The target is a bacterial DUF6984 domain-containing protein: MKNRRPTVQELSLIEFLVANAFVKIKDNWNGKLLVKPMSDGDMGSLCLCTDDRVSEEKRFFGKIASECKFVDKDGVVVIASLIIDTDGNLFELDIWKTNFEKLIEIPLTFEYLT

The starting binder is a 121-residue nanobody: QVQLVESGGGLVQAGDSLRLSCAASGLDFDGYWLGWFRQAPGREREFVASISLSGDITYGTDSVKGRFAISRDNAKNTMYLQMNSLKPEDTAVYYCAAGGPGPNADKWRYWGQGTQVTVSS

Folding the sequences together gives this model.
Amino acid sequence: MKNRRPTVQELSLIEFLVANAFVKIKDNWNGKLLVKPMSDGDMGSLCLCTDDRVSEEKRFFGKIASECKFVDKDGVVVIASLIIDTDGNLFELDIWKTNFEKLIEIPLTFEYLT
Amino acid sequence: QVQLVESGGGLVQAGDSLRLSCAASGLDFDGYWLGWFRQAPGREREFVASISLSGDITYGTDSVKGRFAISRDNAKNTMYLQMNSLKPEDTAVYYCAAGGPGPNADKWRYWGQGTQVTVSS
Repeated sequence: MKNRRPTVQELSLIEFLVANAFVKIKDNWNGKLLVKPMSDGDMGSLCLCTDDRVSEEKRFFGKIASECKFVDKDGVVVIASLIIDTDGNLFELDIWKTNFEKLIEIPLTFEYLT
Repeated sequence: QVQLVESGGGLVQAGDSLRLSCAASGLDFDGYWLGWFRQAPGREREFVASISLSGDITYGTDSVKGRFAISRDNAKNTMYLQMNSLKPEDTAVYYCAAGGPGPNADKWRYWGQGTQVTVSS
């Protein structure tokens, strides 16, 4: 899958998660964010990077920086986790739809979990 | 260096209880979902239970819900699995893991070596 700009809804979710992260996000990523969909059964998980790092060497999972939940259009609870790499830069948006089905729609509102 | 170490496994009879523990060194559990997986011989690894950063709990199947209880003690950097009313079909190697979210094993970054639980009839 190739990198692309995030949708408005994807960016809204990522901005929400960044605003409540326990840790400082190191990169100035606004306006530079690229996403790549992950092979997770279309639940909506994304690899994250900035456009100046598309060809970067291997990056490593650091830790979860922030979490939220929302309810998908079909009433199913979805957990979204913002992950930073070991350098503190945006790494993944991990989406877990709790019934393992496809994500239908990212909504306009979210609930913090931590 | 990250290391997760399970303890508390053993041989018990059907209906007995066991408590598994998982202690970590080299990472702080408070930044991770914590989970238990299990694997019986000749079977795929199966999600048992997870607990989020905020304490929300998810169980893998209805057969373990109500019998098993996952918990975490971040001050001790330790996670537990209380297993009650054990059945022979619970026989497996049990693995603790840190990472998450969700039951997909590919999302879990760090794993213990496993502890054997055997339940005889």

The site combines target strands, carrying Ile64, Glu67, Asp94 and Trp96, with loops carrying Phe61 and Phe100, so hydrophobic side chains lie among acidic ones. All three binder loops, CDR1 to CDR3, reach it, and binder Gly31 makes a backbone-to-backbone hydrogen bond with target Ile64. Numbering is sequential along each chain and follows no antibody scheme.

Every structure and binding outcome here comes from computation rather than experiment. Each design mutates the best one so far, called the parent.

## Design 1: K107Y

Binder Lys107, in CDR3, forms a salt bridge with target Asp94. Does K107Y strengthen the binder's hold?

Result: No, predicted binding gets weaker. The variant cannot be placed reliably, but a neutral tyrosine cannot keep the charge pairing, which probably explains the loss.

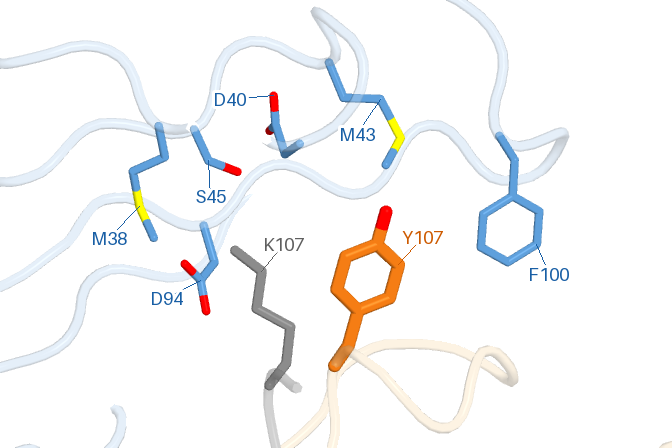
K107Y near target Asp94 and Phe100, with the old side chain gray, the new one orange and target residues blue. These views use one predicted model apiece and draw its polar contacts as dashes; the text counts only contacts that most of the models share.

## Design 2: S54H

Binder Ser54, in CDR2, grazes target Leu113. How should S54H compare with the parent?

Result: Predicted binding is comparable, so the parent stays. Histidine rests against target Leu113 and Thr114 and hydrogen-bonds to the latter's backbone. Added contacts need not bring a gain.

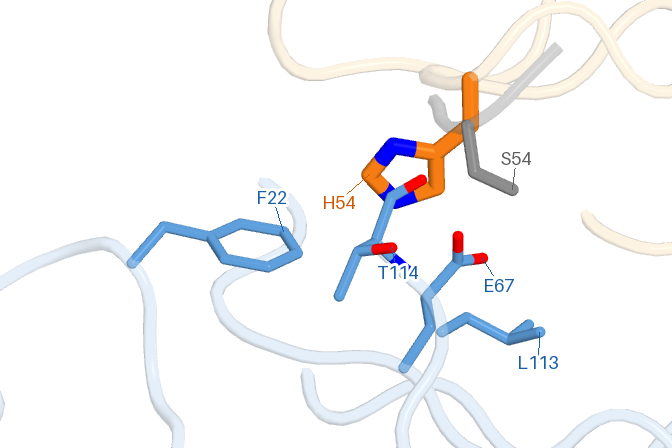
S54H beside target Leu113 and Thr114.

## Design 3: G102F

Binder Gly102, in CDR3, only brushes target Trp96. If the binder carried G102F, would binding get stronger?

Result: No, it is expected to stay about the same, and glycine remains. The ring meets target Trp96 and Phe100, while binder Pro101 reaches target Ile83 and binder Lys107 pairs with target Glu92. Losing glycine's backbone freedom may offset these additions.

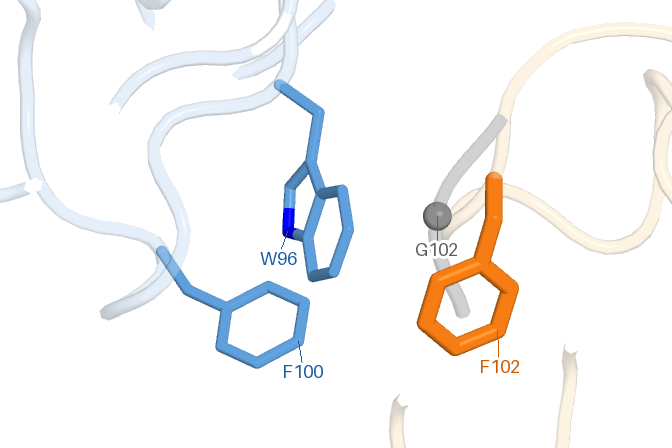
G102F with target Trp96 and Phe100.

## Design 4: W33Y + K107N

Binder Trp33, in CDR1, lies against target Glu67 and Trp96 and hydrogen-bonds to Glu67, while binder Lys107 pairs with target Asp94. What is the call on W33Y + K107N: keep, cut or indifferent?

Result: Cut; modelled binding worsens. No dependable pose emerges. Removing the positive charge again is a plausible cause, but the smaller ring could also contribute.

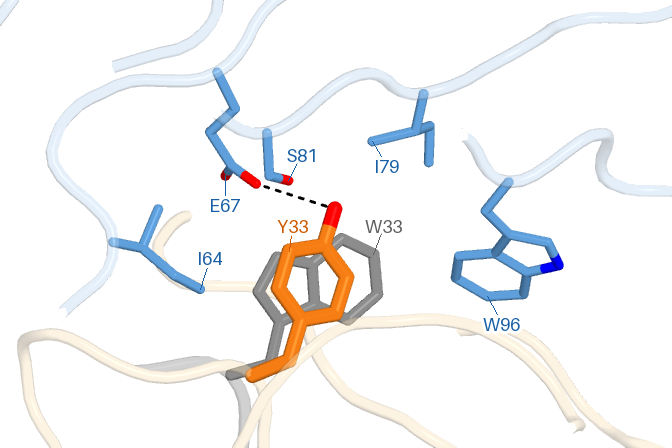
W33Y near target Ile64, Glu67 and Trp96.

## Design 5: S54Y

Binder Ser54 still has only its faint contact with target Leu113. Does S54Y make a better, worse or equivalent binder?

Result: A worse binder, by prediction. Without a trustworthy pose, contacts cannot explain why histidine is tolerated here and tyrosine is not.

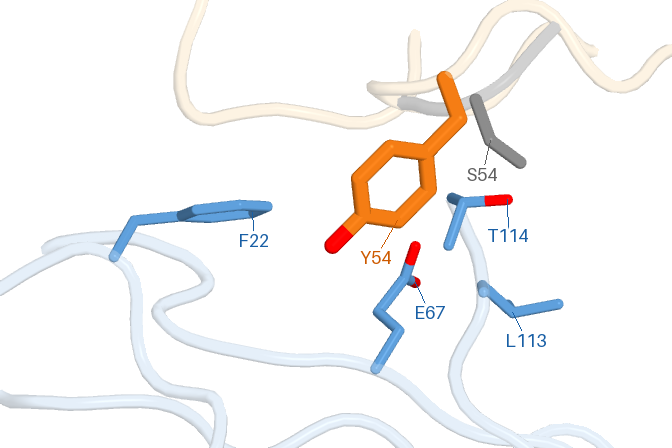
S54Y near target Phe22, Leu113 and Thr114.

## Design 6: I57L + G100L

Binder Ile57, in CDR2, has no stable target contact, and binder Gly100, in CDR3, scarcely reaches target Asp94. Would I57L + G100L hurt the binder's grip?

Result: No, the predicted grip improves greatly, and this becomes the parent. Leu57 meets target Leu113, and Leu100 nestles against target Phe61, Ile64, Ile83 and Asp94. Binder Tyr59 gains contact with target Trp96, while binder Lys107 loses its packing against Asp94. Leu100 plausibly fills a largely hydrophobic space that glycine leaves empty, though neither mutation can be credited alone.

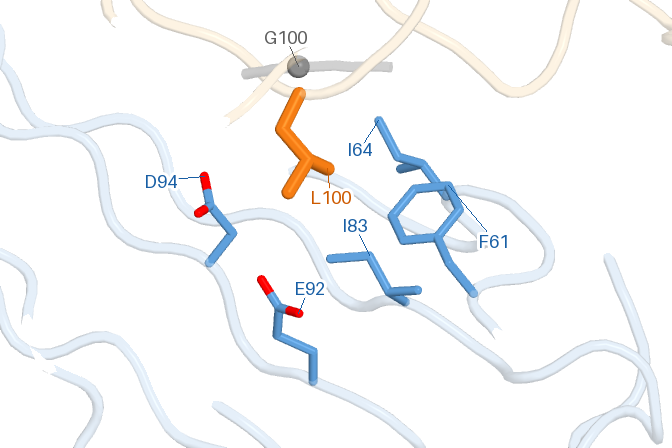
G100L among target Phe61, Ile64, Ile83 and Asp94.

## Design 7: Y32F

Binder Tyr32, in CDR1, leans on target Phe61 and Lys63 and hydrogen-bonds to the backbone of target Gly62. Does Y32F strengthen the hold?

Result: Yes, computed binding strengthens, and Y32F joins the parent. The ring keeps its contact with Phe61 and loses the others in this pose. Perhaps the hydroxyl's hydrogen bond does not repay the cost of taking it out of water.

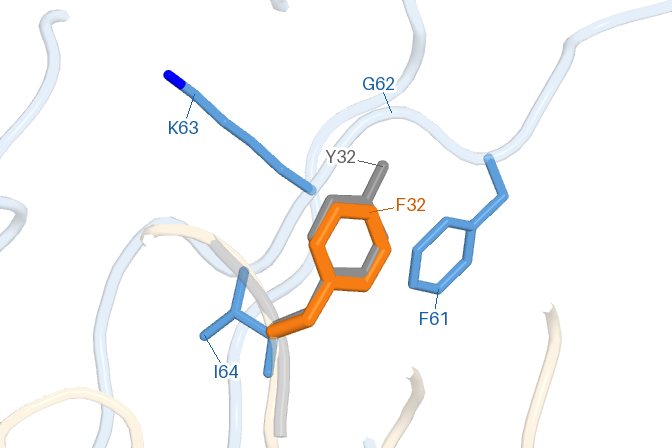
Y32F beside target Phe61, Gly62 and Lys63.

## Design 8: W33Y + L53P

Binder Trp33 spans target Glu67 and Trp96, and binder Leu53, in CDR2, now sits against target Phe22, Ile64 and Thr114. How should W33Y + L53P compare with the parent?

Result: Binding is predicted to be severely impaired. Tyr33 keeps a hydrogen bond to Glu67 and meets Ile64, but loses Trp96. Pro53 only skims Ile64 and Glu67. Lost hydrophobic packing at either position probably outweighs a new salt bridge from binder Asp28 to target Lys63.

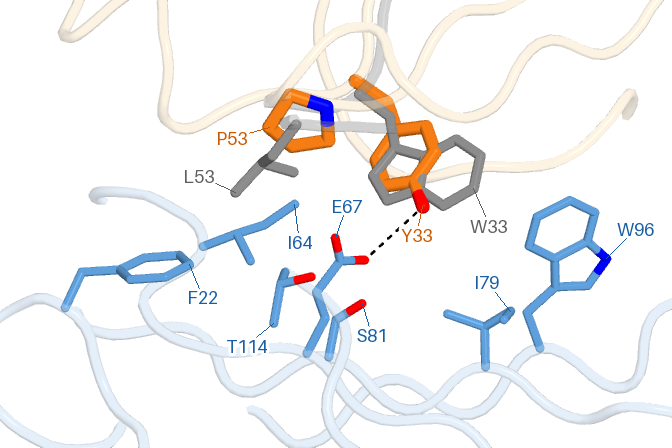
W33Y + L53P with target Phe22, Ile64, Glu67 and Trp96.

## Design 9: P101L

Binder Pro101, in CDR3, rests on target Trp96. If the binder carried P101L, would binding get stronger?

Result: No, it is predicted to weaken sharply, and the pose is uncertain. Leucine is also hydrophobic, so proline's compact shape or its restraint on the backbone may be what matters.

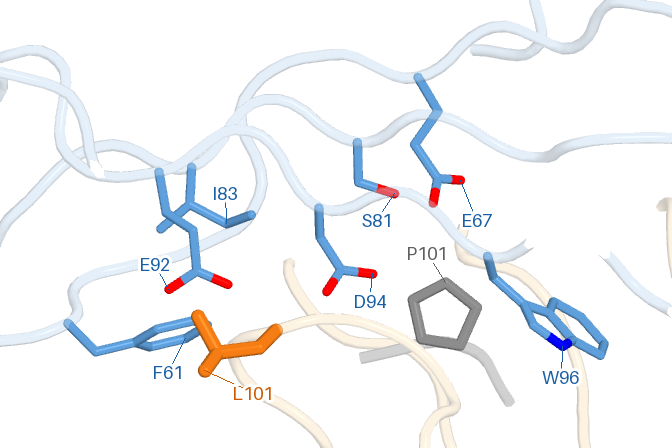
P101L laid onto the parent's pose, near target Ile83, Asp94 and Trp96.

## Design 10: P101H + G102M

Binder Pro101 lies against target Trp96, which neighboring Gly102 hardly touches. Is P101H + G102M a keep, a cut or a matter of indifference?

Result: Cut; computed binding is far worse. His101 retains the Trp96 contact and hydrogen-bonds to target Asp94, while Met102 meets target Trp96 and Phe100. The earlier single mutations make proline's loss the likelier cause, though methionine is not tested alone.

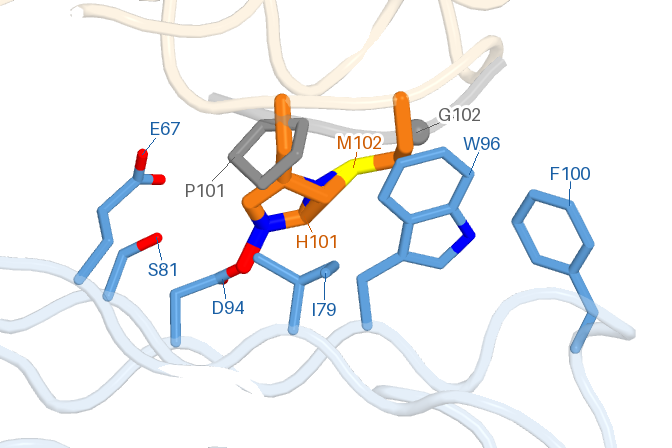
P101H + G102M near target Asp94, Trp96 and Phe100.

## Design 11: L53A

Binder Leu53 covers target Phe22, Ile64 and Thr114. Is L53A better, worse or equivalent?

Result: A worse binder in the model. Alanine loses those contacts and merely grazes target Glu67, although binder Asp28 gains a salt bridge to target Lys63. Like proline, alanine seems too short to cover this patch.

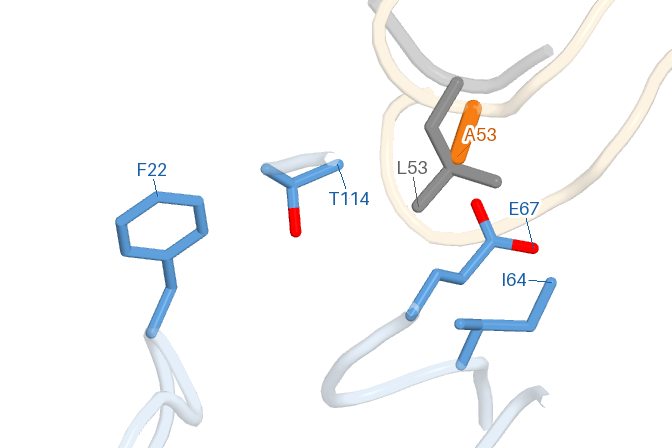
L53A with target Phe22, Ile64, Glu67 and Thr114.

## Design 12: S54G

Binder Ser54 lightly touches target Leu113. Would removing its side chain with S54G hurt the grip?

Result: No, predicted binding holds steady, and the parent is unchanged. Glycine just brushes target Thr114, and the serine side chain apparently contributes little.

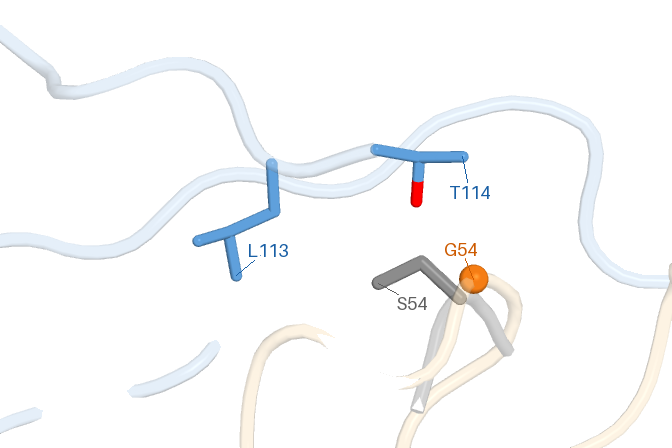
S54G beside target Leu113 and Thr114.

## Design 13: L57I + G102A

Binder Leu57 sits against target Leu113, and binder Gly102 skims target Trp96. Does L57I + G102A strengthen the hold?

Result: No, modelled binding gets weaker. Ile57 loses Leu113, and binder Tyr59 loses Trp96. Meanwhile binder Ala102 and Pro101 meet target Trp96 and Ile79 respectively, and binder Asp30 forms a salt bridge with target Lys63. Leucine's branching may suit position 57 better, but alanine could share the blame.

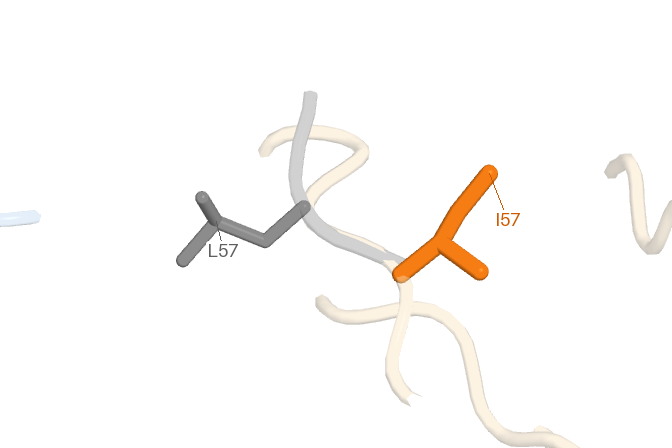
L57I, with the parent laid onto the new pose and no target residue close enough to draw.

## Design 14: P101W

Binder Pro101 has target Trp96 as its partner. How should P101W compare with the parent?

Result: Expected binding is greatly impaired. Tryptophan reaches target Met43, Trp96 and Phe100, and binder Lys107 pairs with target Glu92, but binder Pro103 comes away from Trp96. Replacing proline probably disturbs how the loop sits.

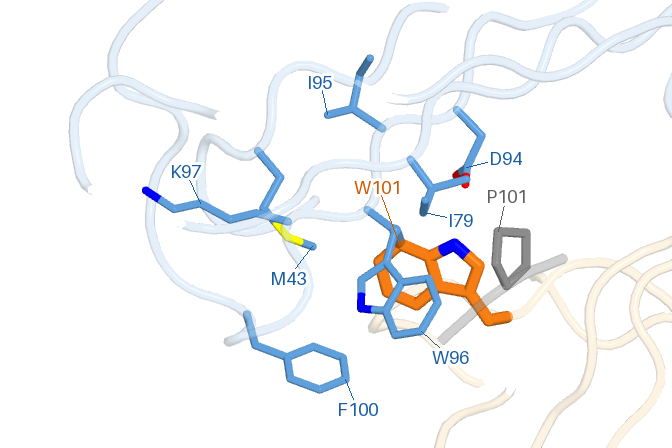
P101W among target Met43, Trp96 and Phe100.

## Design 15: W108Y

Binder Trp108, in CDR3, makes no lasting target contact. If the binder carried W108Y, would binding get stronger?

Result: Yes, it is predicted to strengthen, and this becomes the parent. Tyrosine makes no lasting contact either, though binder Pro101 now meets target Ile79. An indirect effect on loop shape is possible, but the contacts do not settle the cause.

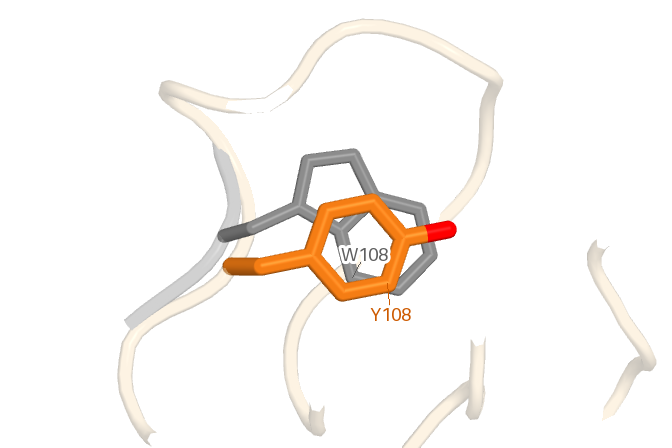
W108Y, with no target residue near enough to show.

## Design 16: D30S

Binder Asp30, in CDR1, makes glancing contact with target Phe22. What is the call on D30S: keep, cut or indifferent?

Result: Indifferent; computed binding is flat, and aspartate stays. Serine touches Phe22 just as lightly, suggesting that the charge matters little here.

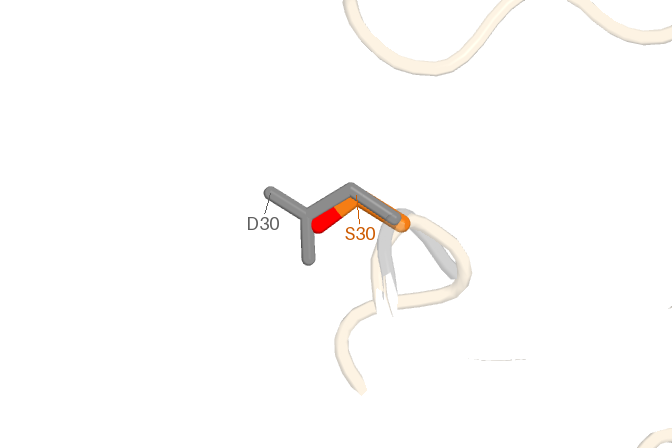
D30S, with no target residue close enough to draw.

## Design 17: P101Y

Binder Pro101 now lies against target Ile79 and Trp96. Is P101Y better, worse or equivalent?

Result: A far worse binder, by prediction. Tyrosine contacts target Trp96 and Asp94, hydrogen-bonding to the latter, but loses Ile79. Binder Ser54 also meets target Thr114. Once more, new contacts seem unable to replace proline's shape.

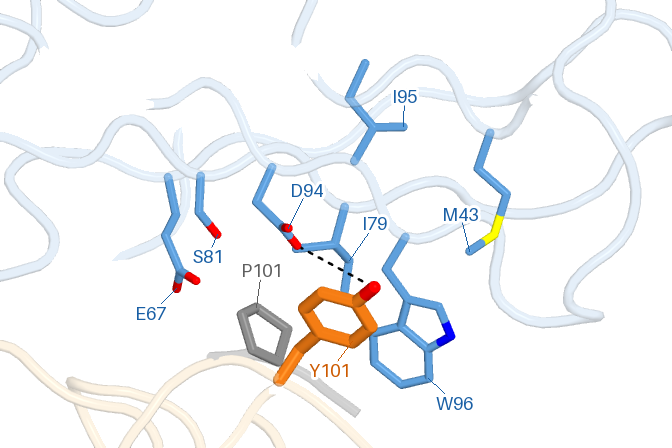
P101Y near target Ile79, Asp94 and Trp96.

## What the target wants

The best design carries Y32F + I57L + G100L + W108Y and is predicted to bind far better than the start, with a confidently modelled interface: QVQLVESGGGLVQAGDSLRLSCAASGLDFDGFWLGWFRQAPGREREFVASISLSGDLTYGTDSVKGRFAISRDNAKNTMYLQMNSLKPEDTAVYYCAAGLPGPNADKYRYWGQGTQVTVSS

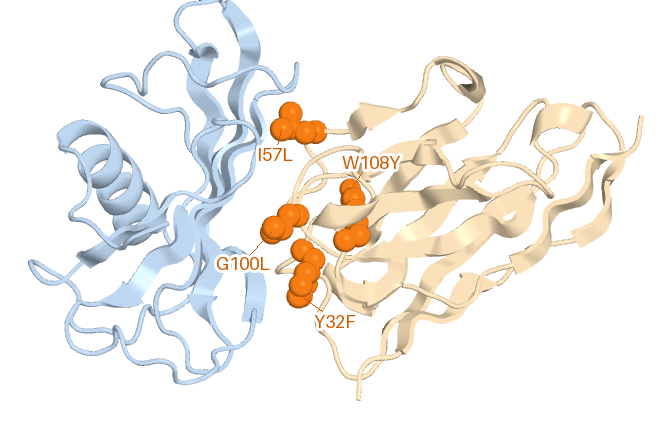
The final complex, with the target pale blue, the binder pale orange and side chains that differ from the start as orange spheres.

The predictions favor well-fitted hydrophobic side chains. Binder Leu100 covers target Phe61, Ile64 and Ile83, and binder Phe32, preferred over tyrosine, meets target Phe61 and Lys63 in the final model. In CDR2, Leu53 covers target Phe22, Ile64 and Thr114, while Leu57 reaches target Leu113. Binder Trp33, Tyr59, Pro101 and Pro103 surround target Trp96. Away from direct contact, tyrosine is favored over tryptophan at binder position 108.

The favored design also gives polar groups partners. Binder Gly31 and Trp33 hydrogen-bond to target Ile64 and Glu67 respectively, and binder Lys107 and Arg109 form salt bridges with target Asp94 and Glu92.

On the binder, the predictions argue most strongly against replacing Pro101, and also against shortening Leu53, giving up Lys107 or placing tyrosine at 54. They show no benefit from simply adding contacts at 54 or 102.